# A minibinder against a Roseateles surface antigen domain

The target is a surface antigen domain-containing protein from Roseateles, possibly a single domain of it. The site combines helices, strands and loops, including the N-terminal segment. The binder is a 72-residue minibinder with three helices.

Target sequence: MTLGPPAQAAGWIAALKNTPAESFDDEDLQMFLAAGVKALNAEGTPEVVNWSNPATGAAGRFKELRRTETKDGRTCKRLQIWVSMKKWGEKSSVWMACKSEQGRWGLAAAK

Starting binder sequence: SSDDAMQILFKILIAFIFFESSGNATEADLREFEAVLAERLSADDTEEARRLLRRVYRIVLERQRERERERE

Co-folded model of the target and the binder:
Amino acid sequence: MTLGPPAQAAGWIAALKNTPAESFDDEDLQMFLAAGVKALNAEGTPEVVNWSNPATGAAGRFKELRRTETKDGRTCKRLQIWVSMKKWGEKSSVWMACKSEQGRWGLAAAK
Amino acid sequence: SSDDAMQILFKILIAFIFFESSGNATEADLREFEAVLAERLSADDTEEARRLLRRVYRIVLERQRERERERE
């Protein structure tokens, strides 16, 4: 019988709802994540990736501020991330991500 | 405070973005994000963030397994 909630889908949503992320509903979270992945994976001209959810009024933006390359050939991106949320208003922060030798993005210390 | 809670939220959501973008998240990736959180949060906030990050990591792994099964 597979009529109960699938553990995988229910698990990740429930985990986020029981956390400081409770300001996002599930649709907001999905839009935020999709935009972030798109901004990280952009290879050409730096992109501004916007998202919005008319049902909740939540919105956000990922803006690539700078793209650099380390001495050992790793690409790093400096991203500004804006989120406007119903309960917490508009917030933004700047983050740095670098691509490892294995080709995976990791978070670097922001300054 | 609300600013501290927001910062924890951003860090966890950003870590989740990185796990999703990797396609092959590993425990080494999890440990790296835990270390970044420890640099930016108080000890109490870091422990709460670690619990949340581990939940998100399990969810990402489940999604990766689902995608692999669909391709088989």

All structures here are computed, so every effect on binding is a prediction rather than a measurement. Each variant is made from, and compared with, the working design, meaning the best binder so far. Mutations always refer to the binder.

## Helix 1 and its surroundings

The first variant, p.Leu13Met + p.Asn24Tyr, changes helix 1 and the following loop. The starting design cannot be placed reliably on the target, so neither old residue has known partners. The model says the pair weakens the interface. The variant has no dependable placement either, leaving it unclear whether the flexible methionine or the bulky tyrosine is responsible.

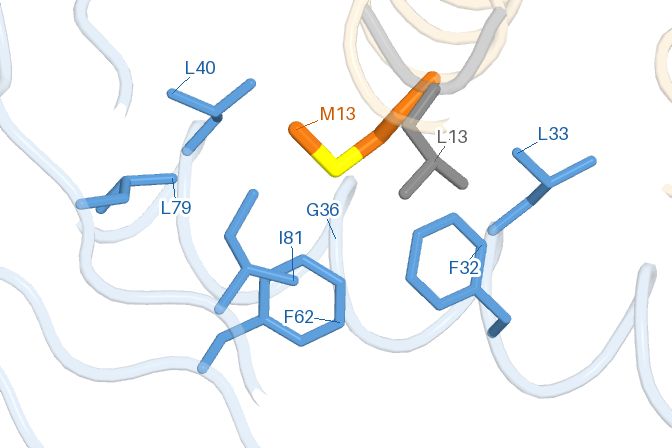
Close-up of p.Leu13Met near target Phe32, Leu33 and Phe62, with the old binder laid onto the new pose, the old side chain gray, the new one orange and target residues blue. Only one of the repeated predictions is pictured each time, with dashes for its possible hydrogen bonds; the discussion ignores those that don't recur across predictions.

Next, p.Ser2Arg + p.Lys11Arg + p.Ser21Ala alters the N-terminal loop and helix 1, again at residues without assignable contacts. Against the target, this variant is predicted to perform on par with the working design. Adding a positive charge, exchanging another and removing a hydroxyl at position 21 leave the binding mode unresolved. The starting design stays.

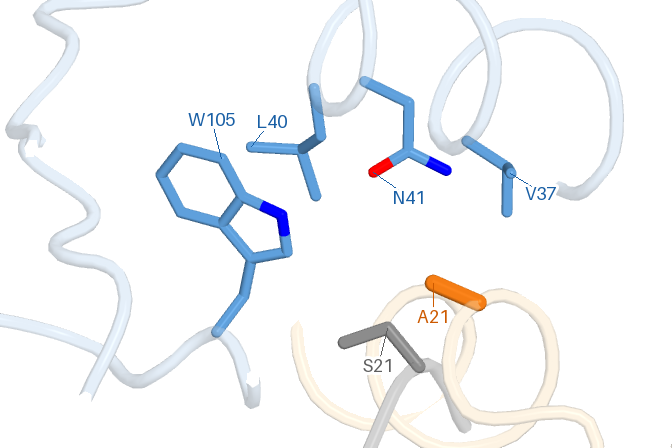
Close-up of p.Ser21Ala with target Val37, Leu40, Asn41 and Trp105.

In p.Leu13Phe + p.Glu32Asp, helix 1 gains an aromatic ring and an acidic side chain on helix 2 is shortened. What the old residues touch is unknown. In summary, the prediction is a setback. The variant's position on the target is also uncertain, so contacts offer no explanation.

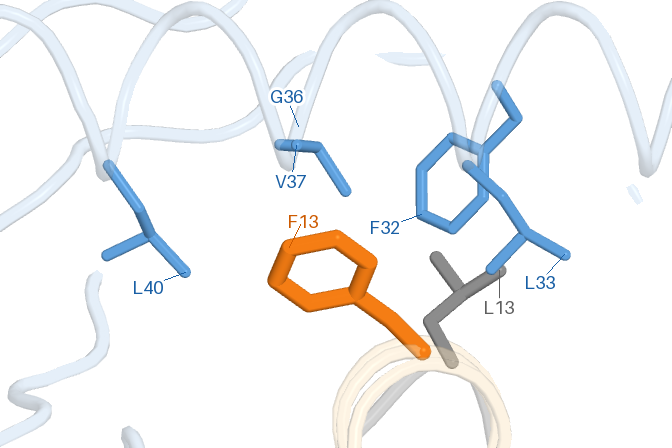
Close-up of p.Leu13Phe with target Phe32, Leu33 and Val37, the old binder laid onto the new pose.

On its own, p.Leu13Ile moves the branch point of the same unplaced leucine toward the backbone. The modelled interaction with the target is essentially unaffected. No trustworthy pose emerges, and the mutation is not kept.

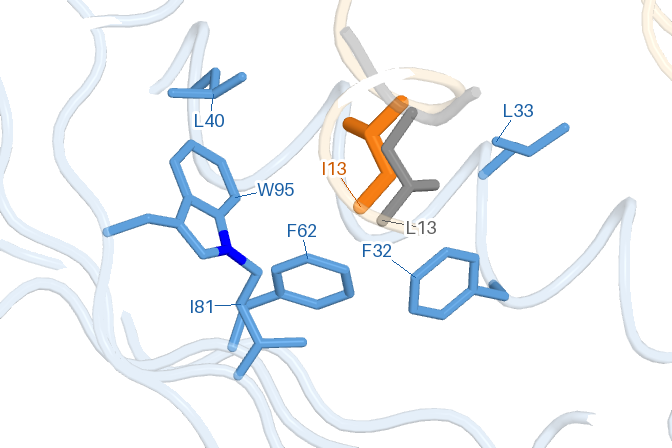
Close-up of p.Leu13Ile with target Phe32, Phe62 and Trp95, the old binder laid onto the new pose.

## Helices 1 and 3

The variant p.Ala15Glu + p.Phe18Leu + p.Glu48Arg adds an acid and trims an aromatic residue on helix 1, while reversing a charge on helix 3. None of the old residues has defined partners. There is reason to expect stronger binding, and this becomes the working design.

The binder now has an interpretable pose. Its Leu18 lies against the target strand residues Trp105, Gly106 and Leu107, and its Glu15 also meets target Leu107. Binder Arg48 rests on target Lys17 and hydrogen-bonds to that residue's backbone. Leucine may fit the strand surface better than a rigid phenyl ring, and arginine can donate a hydrogen bond where glutamate cannot. Because the mutations arrive together, none can take the credit alone.

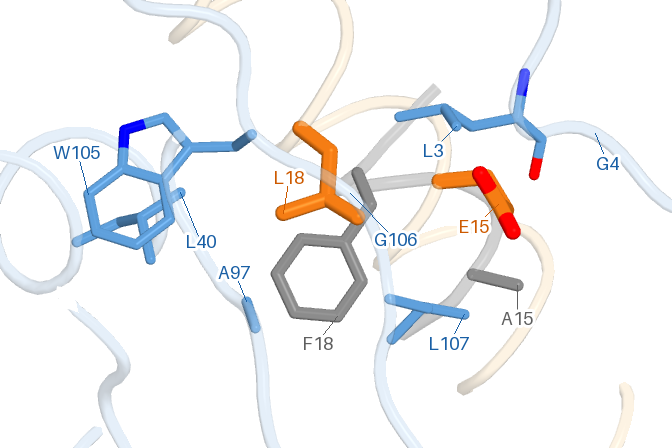
Close-up of p.Phe18Leu + p.Ala15Glu with target Leu40, Trp105, Gly106 and Leu107.

Two isoleucines change in p.Ile12Met + p.Ile59Thr. Binder Ile12, on helix 1, contacts target Trp12 and Leu16, while binder Ile59, on helix 3, covers target Asp26, Leu29, Gln30 and Leu33. The computed binding call is about unchanged, and the working design stays.

Binder Met12 keeps the same partners, but the smaller Thr59 reaches only target Gln30 and Leu33. Contacts shift elsewhere too: binder Leu18 gains target Leu40, for example, while binder Lys11 loses target Trp95. The gains and losses may roughly cancel.

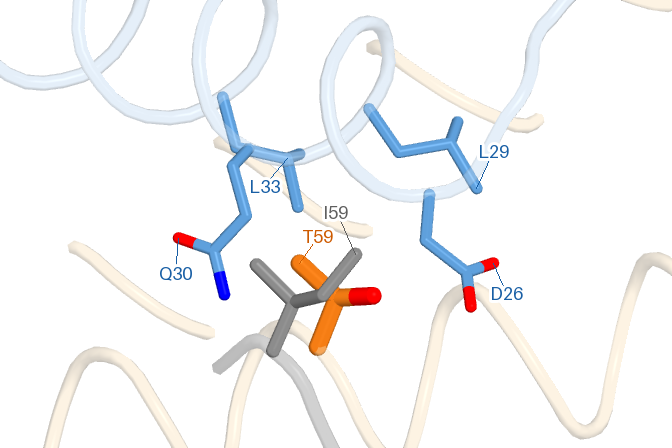
Close-up of p.Ile59Thr with target Asp26, Leu29, Gln30 and Leu33.

The variant p.Asp4His + p.Glu20Lys + p.Val60Ile spans the N-terminal loop, helix 1 and helix 3. Binder Asp4 grazes target Ala15, binder Glu20 rests on target Val37, and binder Val60 only brushes target Leu33. The model says this combination weakens the interface. The pose becomes unreliable, so no new contacts can be read. Losing two acids while adding a lysine shifts the charge considerably, but the extra bulk at position 60 could also matter.

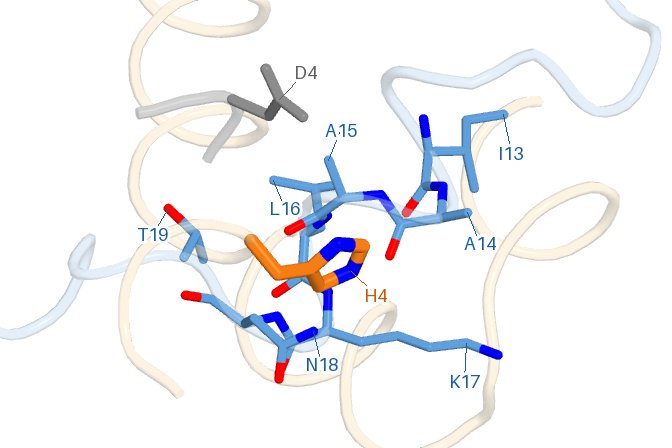
Close-up of p.Asp4His with target Ala15, Lys17 and Thr19, the variant laid onto the earlier design's pose.

With p.Phe10Gln + p.Ile17Lys + p.Leu18Phe, all changes fall on helix 1. Binder Phe10 contacts target Phe32, Val83 and Lys91 through Ser93. Binder Ile17 sits among target Phe32, Leu33, Gly36, Val37 and Phe62, and binder Leu18 lies along target Trp105 through Leu107. Against the target, the variant is predicted to perform worse than the working design.

It no longer settles in a credible position. Glutamine removes a large nonpolar surface, and lysine brings a charge into a hydrophobic patch, where shedding water is costly. Both are plausible causes, as is the return of phenylalanine at position 18.

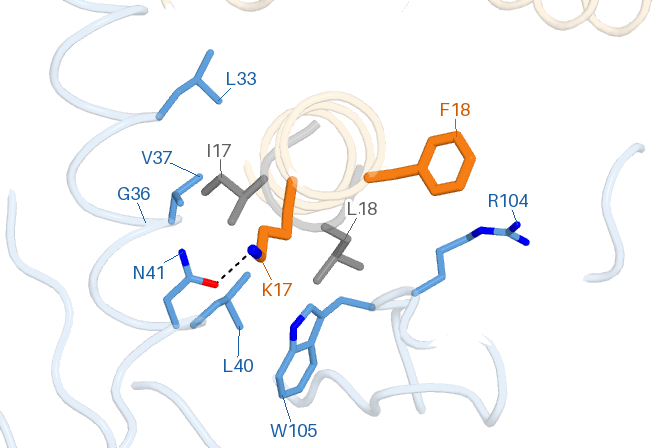
Close-up of p.Ile17Lys + p.Leu18Phe with target Leu33, Val37, Leu40 and Trp105.

Next comes p.Leu13Ile + p.Ser21Ala + p.Arg63Gly. Binder Leu13 now contacts target Phe24, Leu29 and Phe32, and binder Ser21 skims target Val37, Leu40, Asn41 and Trp105. On helix 3, binder Arg63 leans on target Gln30 and Ala34. The predicted result, in short, is a setback.

Binder Ile13 retains only target Phe32, binder Ala21 settles against target Val37 and Leu40, and binder Gly63 has no lasting partner. Among other losses, the salt bridge from binder Asp3 to target Lys91 disappears. Glycine is a reasonable suspect, since it removes a contacting side chain and tends to destabilize helices, but its effect is not isolated.

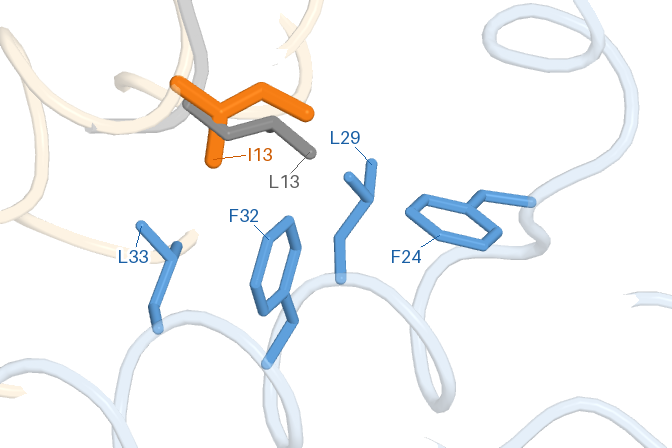
Close-up of p.Leu13Ile with target Phe24, Leu29, Phe32 and Leu33.

## Helices 2 and 3

The variant p.Ser2Gln + p.Phe33Tyr changes a loop serine that touches target Trp88 and a helix 2 phenylalanine that touches target Gly4, Pro5 and Trp12. The predicted interaction is largely unaffected, and neither mutation is carried forward. Binder Gln2 still meets target Trp88, binder Tyr33 makes no consistent contact, and binder Asp45 picks up target Ile13. The phenylalanine's contacts may contribute little, or their loss may be offset.

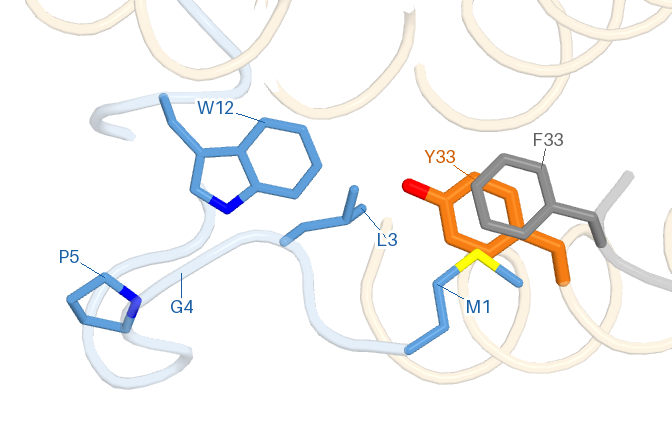
Close-up of p.Phe33Tyr with target Leu3, Gly4, Pro5 and Trp12.

The single mutation p.Leu52Ile reshapes a helix 3 residue that sits against target Ala21. There is reason to expect that it makes binding weaker. The binder can no longer be placed with confidence, although side-chain size and hydrophobicity hardly change. Shape is the likely issue: branching next to the backbone may disturb the fit against the target or between the binder's own helices.

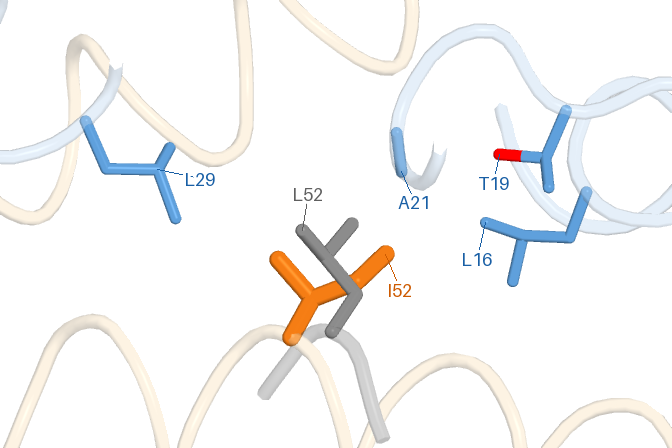
Close-up of p.Leu52Ile with target Leu16, Thr19, Ala21 and Leu29.

In p.Val36Ile + p.Ala49Ser + p.Arg63Ala, the helix 2 valine being replaced just reaches target Ala7. On helix 3, binder Ala49 grazes target Leu16, and binder Arg63 contacts target Gln30 and Ala34. The computed binding call is weakened relative to the working design, and the pose is too uncertain to give contacts. Both variants that remove Arg63 thus fare worse, even with helix-friendly alanine. This suggests the side chain is useful, though each variant carries other mutations.

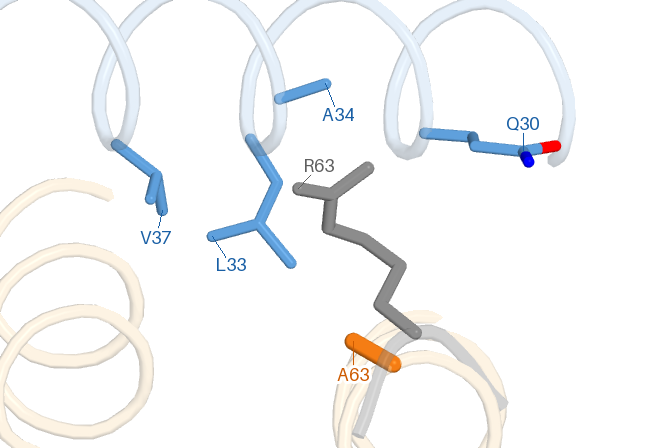
Close-up of p.Arg63Ala with target Gln30, Leu33, Ala34 and Val37.

## The binder's N-terminal end and the interface rim

The mutation p.Met6Gln puts a polar side chain of similar length near the start of helix 1, where methionine contacts target Pro20, Met85 and Lys91. The model says it strengthens the interface, and it joins the working design.

Binder Gln6 only lightly touches target Thr19. Binder Ser2 and Ala5 lose target Trp88 and Thr19 respectively, and the salt bridge between binder Asp3 and target Lys91 goes too. These losses do not explain the gain. Glutamine may suit a partly exposed position, or free the rest of the helix to seat better.

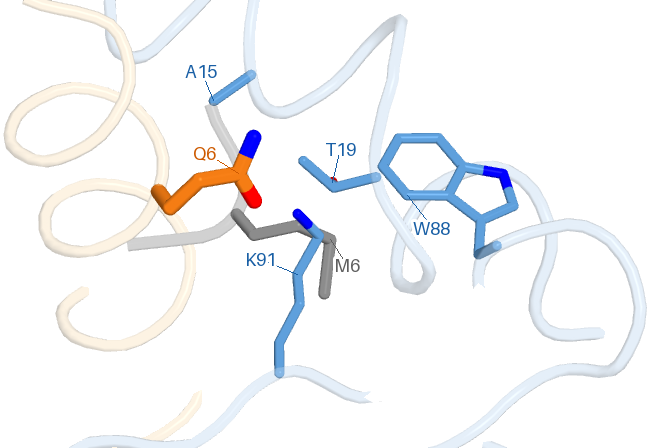
Close-up of p.Met6Gln with target Thr19, Trp88 and Lys91, the old binder laid onto the new pose.

The pair p.Asp3Glu + p.Val60Ala lengthens a loop acid that now has no stable partner and shrinks a helix 3 valine that now rests on target Leu33. Against the target, the variant is predicted to perform better than the working design, and replaces it. Neither new residue holds a persistent target contact, so the cause is unclear. Alanine favors helices more than valine does, which could help indirectly, but the two mutations are not separated.

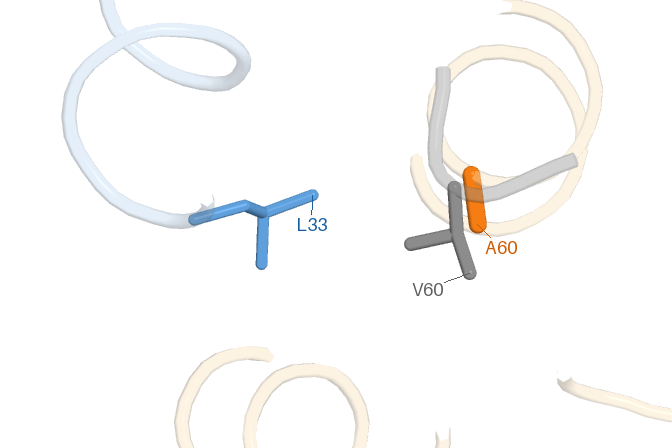
Close-up of p.Val60Ala with target Leu33.

## The central face of helix 1

The variant p.Lys11Arg + p.Leu13Ile + p.Ser21Ala returns to helix 1. Binder Lys11 contacts target Trp95 and Leu107; binder Leu13 contacts target Ala21, Phe24, Leu29 and Phe32; and binder Ser21 contacts target Leu40 and Trp105. In summary, the prediction is an improvement, and all three mutations are kept.

Binder Arg11 retains the lysine's partners and also reaches target Leu3. Binder Ile13 gives up target Ala21, which binder Phe10 picks up, while binder Ala21 keeps the serine's partners. Binder Arg48 no longer rests on target Lys17. Arginine's reach and alanine's nonpolar surface may both help. However, each mutation has already appeared in a neutral or poorer variant, so the benefit probably depends on the combination or the surrounding sequence.

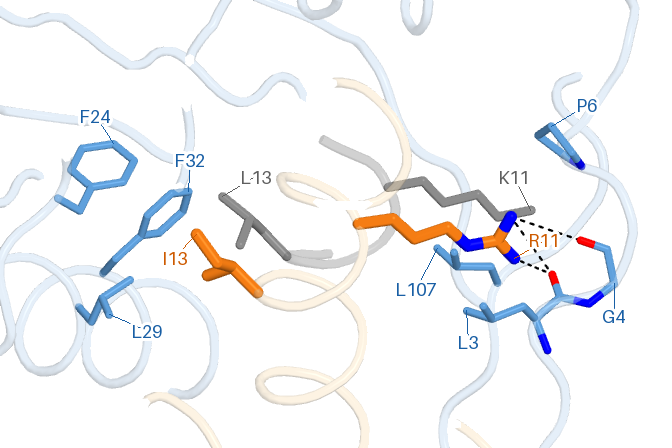
Close-up of p.Lys11Arg + p.Leu13Ile with target Leu3, Phe24, Leu29, Phe32 and Leu107.

The mutation p.Leu18Val shortens the side chain lying along target Trp105, Gly106 and Leu107. The modelled interaction suffers, and leucine stays. Valine touches the same residues. Elsewhere, binder Glu15 gains target Leu107, and binder Arg55 replaces binder Val56 against target Leu29. The contacts give no clear cause, but valine may fill the space less snugly and is less favorable in a helix.

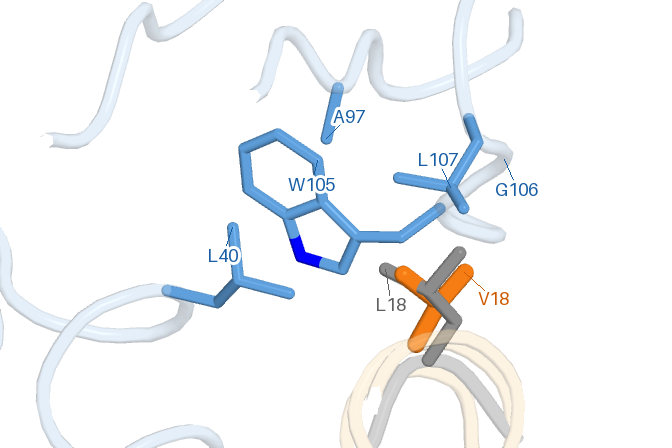
Close-up of p.Leu18Val with target Trp105, Gly106 and Leu107.

## The whole interface

The best design carries p.Asp3Glu + p.Met6Gln + p.Lys11Arg + p.Leu13Ile + p.Ala15Glu + p.Phe18Leu + p.Ser21Ala + p.Glu48Arg + p.Val60Ala. It is predicted to bind far better than the starting design, with a confidently modelled interface.

Final binder sequence: SSEDAQQILFRIIIEFILFEASGNATEADLREFEAVLAERLSADDTERARRLLRRVYRIALERQRERERERE

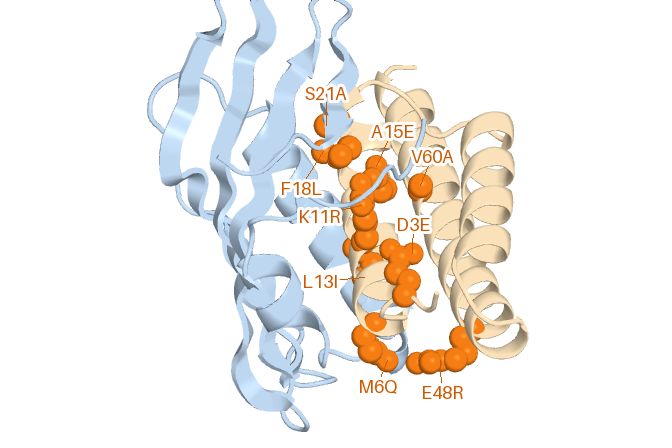
The whole final complex, with the target pale blue, the binder pale orange and side chains that differ from the start as orange spheres.

The predictions favor a mostly hydrophobic face on helix 1. Binder Phe10, Ile13 and Ile17 gather around target Phe32, while binder Leu18 and the small Ala21 meet target Trp105. Polar residues flank this face: binder Arg11 reaches target Leu3, Trp95 and Leu107, binder Ser22 hydrogen-bonds to the backbone of target Trp105, and glutamine is preferred to methionine at binder position 6.

Helix 3 combines nonpolar packing with positive charge. Binder Leu52 covers target Ala21, and binder Val56 and Ile59 cover target Leu29 and Leu33. Salt bridges join binder Arg48 to target Glu22, and binder Arg55 and Arg58 to target Asp26, while binder Arg63 lies across target Gln30, Leu33 and Ala34. From helix 2, binder Phe33 and Val36 meet target Leu3.

The clearest changes to avoid, according to the predictions, are valine at binder position 18 and isoleucine at 52, each a beta-branched replacement for leucine. Less certainly, because they come with other mutations, the predictions also disfavor polar or charged residues at binder positions 10 and 17, phenylalanine at 18, and removal of the arginine at 63.